Antibody design against a Sel1 repeat family protein

The target is a Sel1 repeat family protein from Mitsuokella, possibly a single domain of it. The site takes in its N-terminal loop and the neighbouring helices. None of these binders has been made or tested, so every structure and outcome is computed.

Target sequence: MHGSVLAGALLNRGINSYKAGHYEAALHDLFIADKQGHMKAARYIGLCYENGYGVKKDVKKAAEWFHKAASRGDETKNAPKPSPRANA

The starting binder is an antibody Fv: VH: QVQLQESGGGLVNLGGSMTLSCVASGFTFDDYVMSWVRQTPEKTLELVAAINNNGDKTYYPDTLKGRVTISRDNAKKTLYLQMSSLNFEDTALYYCARIFLENGYIDYWGQGTTVTVSS VL: DIELTQSPPSLPVSLGDQVSISCRSSQSLLHSNGYTYLHWYLQKPGQSPKLVIYKISNRASGVPDRFSGSGSGTDFTLKISRVAAEDLGLYFCSQTTQEPLTFGSGTKLEIK

A model of the two together, with the target as the first chain:
């Protein structure tokens, strides 16, 4: 499953939508990818709440999502954090 | 209207090479994992290759690895399958197939292009 | 790779019959996320396959309610309660729980 063609494809589509400014579509894919355990999804969801992209801005929810992302990253210890390339 | 239109099949000599193409329309091609599935004369369905939406991850069965290459040109909305060292077991109807990402099943199949390997 | 074995390979019927097609997998299709990704396709004569059932028991759009799916783990069944002429053809189960996706051996539903 990991490193495979289908695994991570929803995350990729979600990130591409995020970069294109299509935030509702991005969040649809990102929430599913998060439920599938993709670490980067939580970070991008946090960015959406932090900036009000596709959802009402909510810094408290953003912090919760960033904490979720960091907890997954802490399990791998040396994994680099994903770089958001968000731009409308 | 989602459409997948394969081409490039035909008769090919044992040991030969060929490239199949699939032109996609009616959807955002860049958003989908694409695949090639073949149906043998015995009607068995087999995944031949798959490629993720960005084009940077591919899958091939171990028995085809090294002689089959899937690629995509997202600007042209076209999927490709290059095959070499063809043998009689490669005779089949080759389908271009779109993957529904949420569940992984194939939600659209093309009509297929036939490859026949002869001596 | 996960192997899927269907039985029977050929199923002669009369229109109006109730029929069942079996699919067995070489290992459990229960994904760690709690879903089971077992699907059914119908290939009518001269046509490409089309989805009938996804995730065990969910009918695809436009599929009549005489089609139902059941099962868990490694054993799955497609049932057709009153076979119509448009239901004839080749049925495949398929799994997407584990890459690569794989297909069952096929069951041909045909008139006696």

Numbering runs sequentially along each chain. Initially, light-chain E99 hydrogen-bonds to target S4 and V5, heavy-chain V33 and A50 lie against V5, and heavy-chain E102 forms a salt bridge with target R13. Each round is compared with the working design, the best one so far.

With heavy-chain Y32R + N53G and light-chain E99K, predicted association deteriorates sharply. No reliable pose emerges. E99, in CDR-L3, held the target loop and N53, in CDR-H2, bonded to the backbone of target A9; lysine and glycine are unlikely to replace those bonds. The starting design stays.

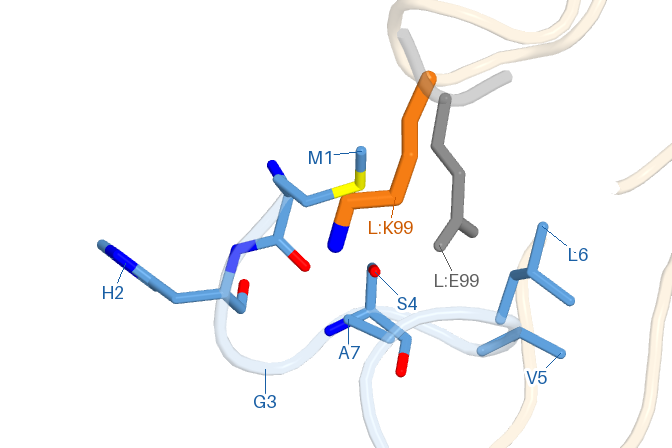
Light-chain E99K overlaid on the earlier pose near target M1 to A7, with the old side chain gray, the new orange and target residues blue. In every panel, a dashed line is a polar contact in that particular model; the text counts only contacts that most of the models share.

In the heavy-chain A50M + Y59F and light-chain H31L variant, predicted recognition improves. Alanine met only target V5, whereas methionine also reaches L6, plausibly covering more of this hydrophobic pair. F59 skims the loop, and L31 rests against target H2 where histidine met M1. Credit cannot be divided, and all three changes enter the working design.

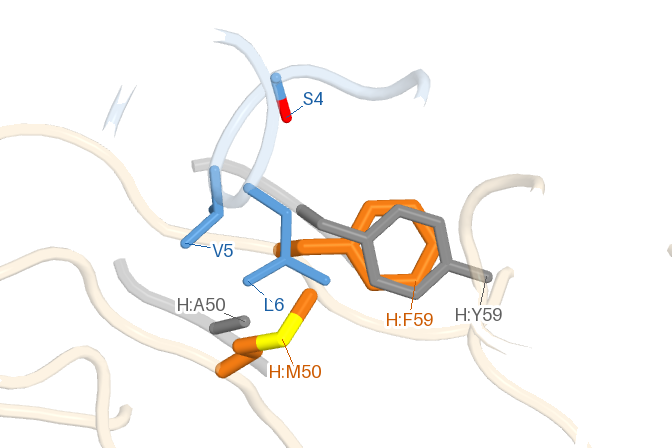
Heavy-chain A50M + Y59F beside target S4, V5 and L6.

Following heavy-chain M50A and light-chain L31H + Q98E, the target is expected to be bound less well. Alanine gives up target L6, while H31 keeps the contact with H2 and E98 only grazes it. Light-chain N33 and Y35 also lose target Q36. The changes are dropped.

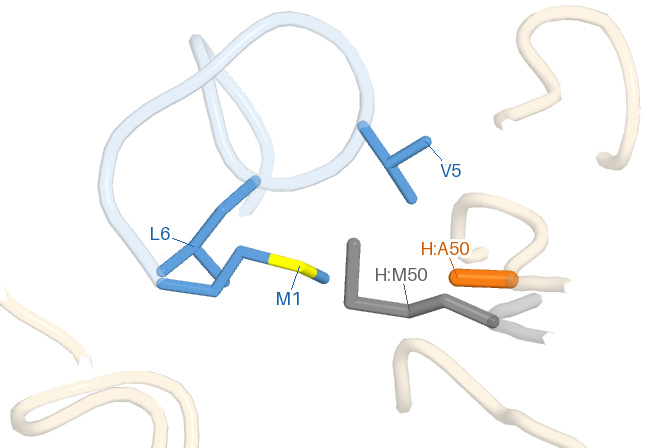
Heavy-chain M50A with target M1, V5 and L6.

When introduced with methionine left in place, light-chain L31H + Q98E still impairs predicted binding, so the previous loss does not require M50A. H31 only brushes target H2, E98 has no lasting contact, and backbone bonds from the heavy chain to target R13 and Q36 disappear. Neither change is kept.

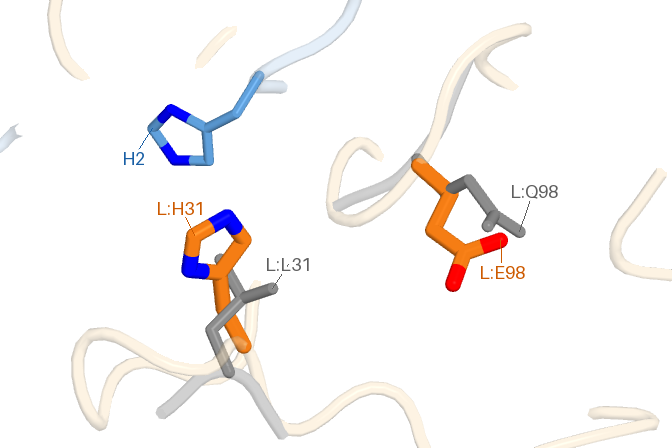
Light-chain L31H + Q98E near target H2, with the old binder overlaid on the new pose.

For light-chain L31Q + E99R, the takeaway is that predicted binding deteriorates greatly. The complex cannot be placed with confidence. Glutamate bonded to target S4 and the loop backbone, probably accepting hydrogen bonds that arginine, a donor, cannot. The loss of leucine against target H2 may also contribute, and both changes are discarded.

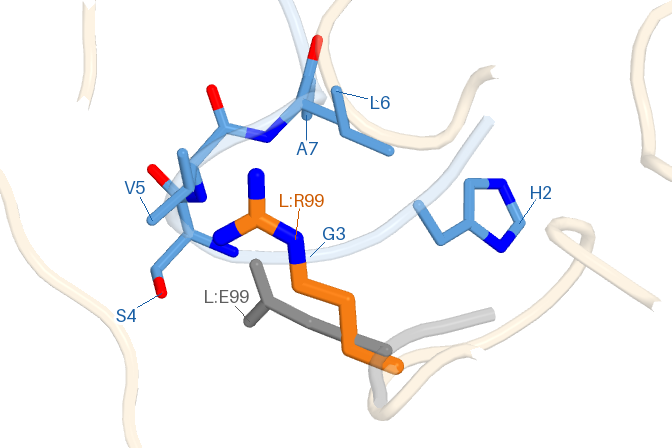
Light-chain E99R overlaid on the earlier pose beside target H2 to A7.

With heavy-chain G104L and light-chain L31H, modelled association improves. In CDR-H3, glycine grazed target M1 and leucine now grazes L6, while H31 makes no lasting contact. Light-chain E99 gains contact with L6 and a bond to its backbone, so the benefit may be an indirect reseating of the loop. Both changes are carried forward, and histidine at 31 is evidently acceptable in this setting.

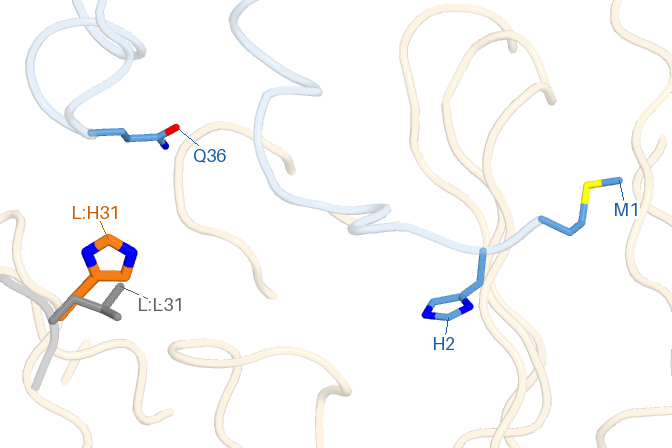
Light-chain L31H with target M1, H2 and Q36.

In the heavy-chain N53P and light-chain N33D + Y37F variant, predicted recognition is far poorer. N33, in CDR-L1, bonded to the backbone of target Q36; aspartate stays close but loses the bond, probably because it lacks a side-chain donor. P53 and F37 give up faint contacts, and proline may also strain CDR-H2. The working design stands.

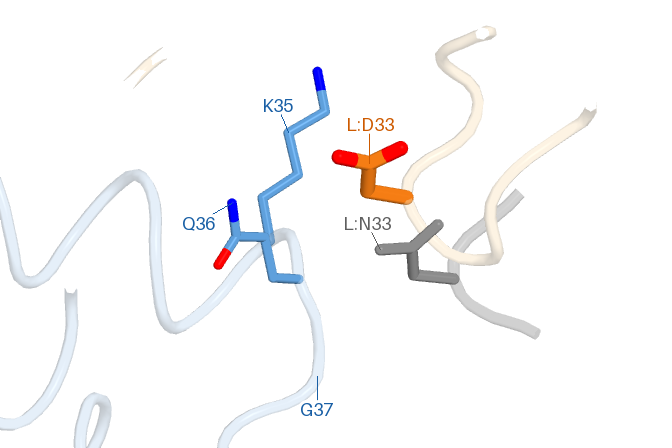
Light-chain N33D beside target K35, Q36 and G37.

Following heavy-chain N53D + E102N, the target is predicted to be bound much more weakly. E102, in CDR-H3, paired with target R13, bonded to H28 and Q36, and lay against L10 and I32. The shorter, neutral asparagine keeps only a hydrogen bond to R13. D53 remains peripheral, but light-chain E99 loses its bonds to the target loop. Both changes are set aside.

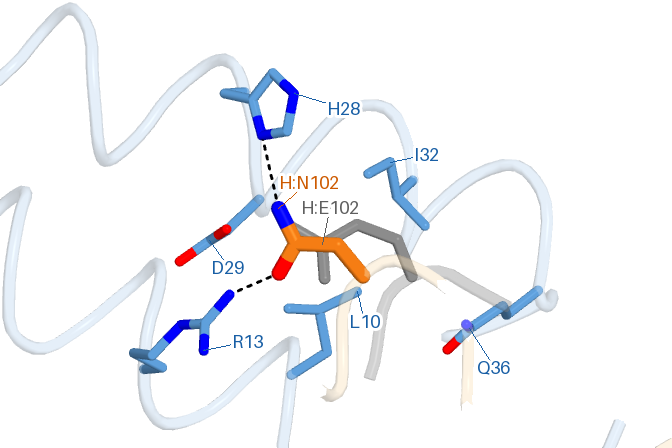
Heavy-chain E102N among target L10, R13, H28, D29, I32 and Q36.

When introduced, heavy-chain Y32M + light-chain E99T impairs predicted binding. Methionine brushes target R13 much as tyrosine did. Threonine bonds to the backbone of target G3 instead of V5 and L6, suggesting that a short polar side chain cannot reproduce the glutamate's grip. Neither is retained.

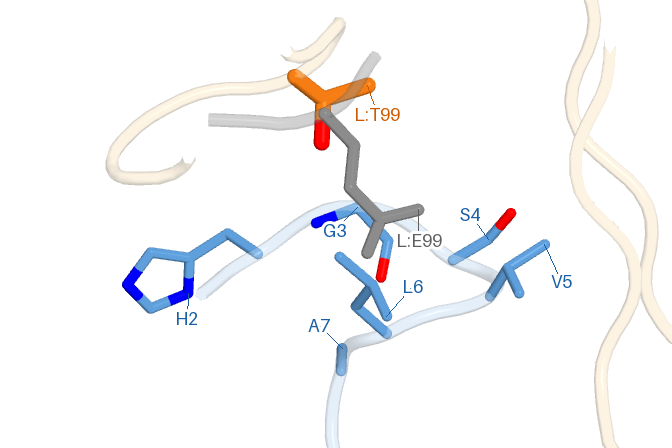
Light-chain E99T beside target H2 to A7.

The takeaway for heavy-chain M50A + L104P is a large drop in predicted binding. Alanine again loses target L6, as does light-chain E99. Proline touches L6 more than leucine did, so local contact at 104 does not explain the loss, though its rigid backbone might distort CDR-H3. The variant is dropped.

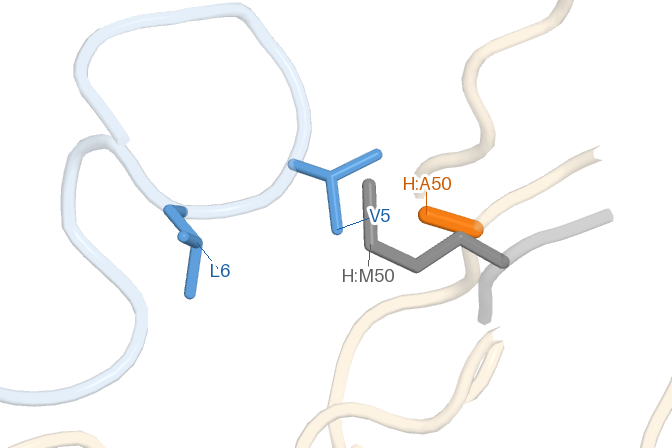
Heavy-chain M50A beside target V5 and L6.

With heavy-chain Y32V + E102A, predicted association falls steeply. Alanine keeps contact with target I32 and the backbone bond to Q36, but loses R13, H28 and L10. Valine gives up only a faint touch on R13. Together with E102N, this suggests the glutamate's charge and reach matter, despite the like charge of target D29 nearby. E102 and Y32 stay.

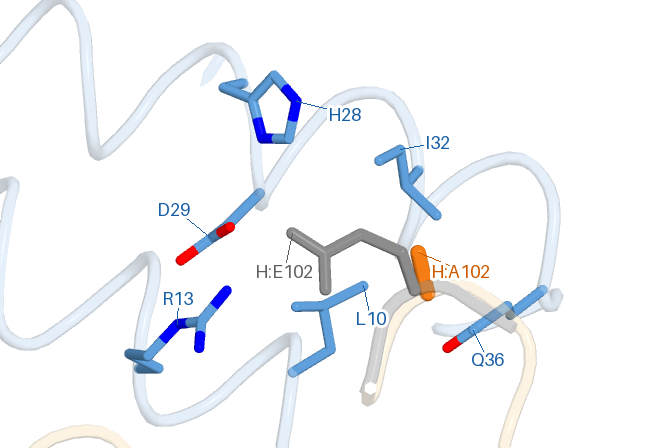
Heavy-chain E102A among target L10, R13, H28, D29, I32 and Q36.

In the heavy-chain K57H and light-chain N33G + Y37G variant, modelled recognition is poorer. H57 skims target S4 and V5 as lysine did. G33 loses the bond to target Q36, and G37 no longer reaches that residue, so the loss may reflect a looser hold by CDR-L1. None is adopted.

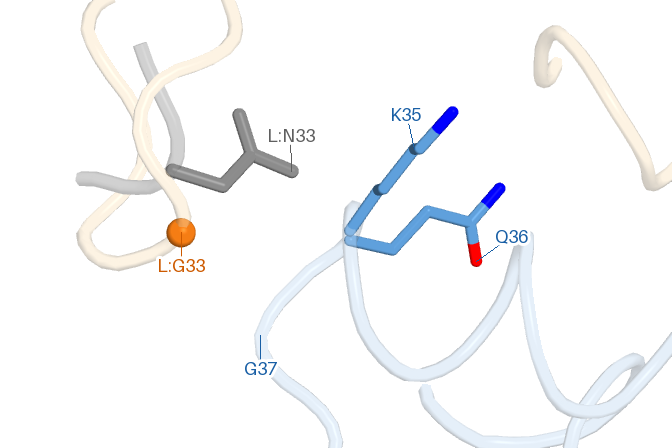
Light-chain N33G near target K35, Q36 and G37.

Following heavy-chain F59S + light-chain T96A, the target is expected to be bound about as well as before. Serine grazes target V5 just as phenylalanine did, and alanine gives up a marginal touch on L6, which heavy-chain L104 now meets more closely. Both positions appear tolerant, but the working design is unchanged.

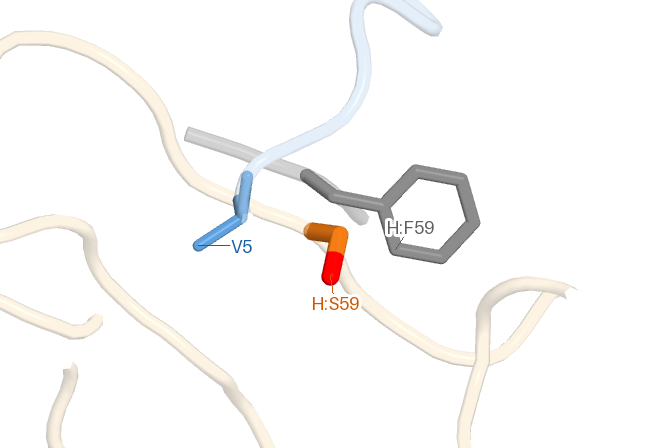
Heavy-chain F59S near target V5.

When introduced, heavy-chain F29D + M50A + L104R weakens predicted binding. Position 29 stays clear of the target, although a charge there could unsettle CDR-H1. Arginine lies against target L6, but A50 and light-chain E99 both lose it, and light-chain N33 loses its bond to target Q36. New contacts elsewhere apparently do not compensate, and the changes are dropped.

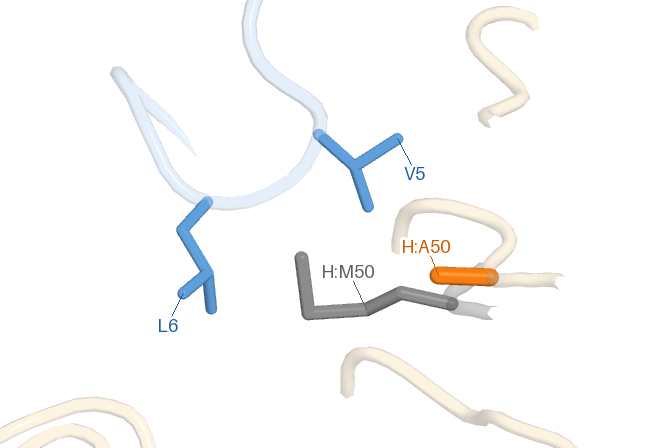
Heavy-chain M50A with target V5 and L6.

For heavy-chain L101I and light-chain Y35I + E99R, the takeaway is much worse predicted binding. No dependable pose is found. L101 sat against target A9 and L10, while Y35 only skimmed K35. Isoleucine may fit differently, but the pose also vanished in the earlier rounds with a positive charge at 99, making E99R the leading suspect. Nothing is carried forward.

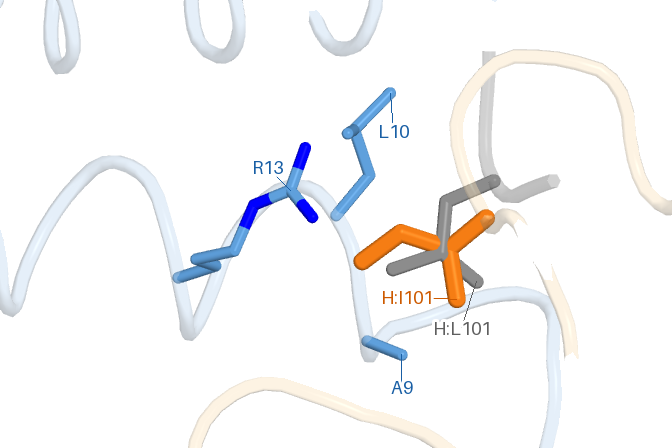
Heavy-chain L101I with target A9, L10 and R13.

With heavy-chain F59L + light-chain E99V, modelled association deteriorates. Leucine sits more closely against target V5, but valine only brushes L6 and has no polar side chain to replace the glutamate's backbone bonds. Heavy-chain V33 also loses V5. The working design stands.

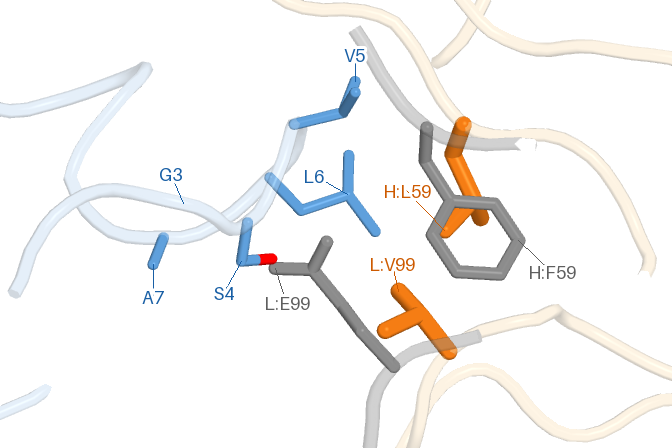
Light-chain E99V and heavy-chain F59L beside target G3 to A7.

The best design overall comes from round six and is predicted to bind far better than the start, with a confidently modelled interface. It carries heavy-chain A50M + Y59F + G104L, and its light chain is back to the starting sequence.

Final design: VH: QVQLQESGGGLVNLGGSMTLSCVASGFTFDDYVMSWVRQTPEKTLELVAMINNNGDKTFYPDTLKGRVTISRDNAKKTLYLQMSSLNFEDTALYYCARIFLENLYIDYWGQGTTVTVSS VL: DIELTQSPPSLPVSLGDQVSISCRSSQSLLHSNGYTYLHWYLQKPGQSPKLVIYKISNRASGVPDRFSGSGSGTDFTLKISRVAAEDLGLYFCSQTTQEPLTFGSGTKLEIK

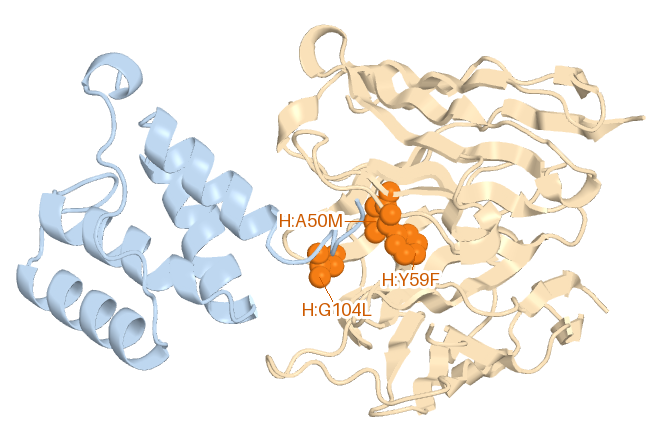
The final complex, with the target pale blue, the binder pale orange and side chains that differ from the start as orange spheres.

The predictions favor two glutamates: light-chain E99 to bond with the backbone of target V5 and L6, and heavy-chain E102 to engage target R13 and H28. They favor hydrophobic cover over V5 and L6 from heavy-chain V33 and M50, with leucine at 104 nearby, and heavy-chain L101 against target A9 and L10. Light-chain N33 supplies a likely donor to target Q36, and heavy-chain D31 rests against R13. Heavy-chain 59 and light-chain 96 appear to have latitude.

The predictions disfavor a positive charge at light-chain 99 above all, along with shortening either glutamate, returning heavy-chain 50 to alanine or removing the amide at light-chain 33. Replacing heavy-chain N53 or putting proline at heavy-chain 104 also calls for caution. Every round combines changes, so these preferences remain inferences from patterns and contacts.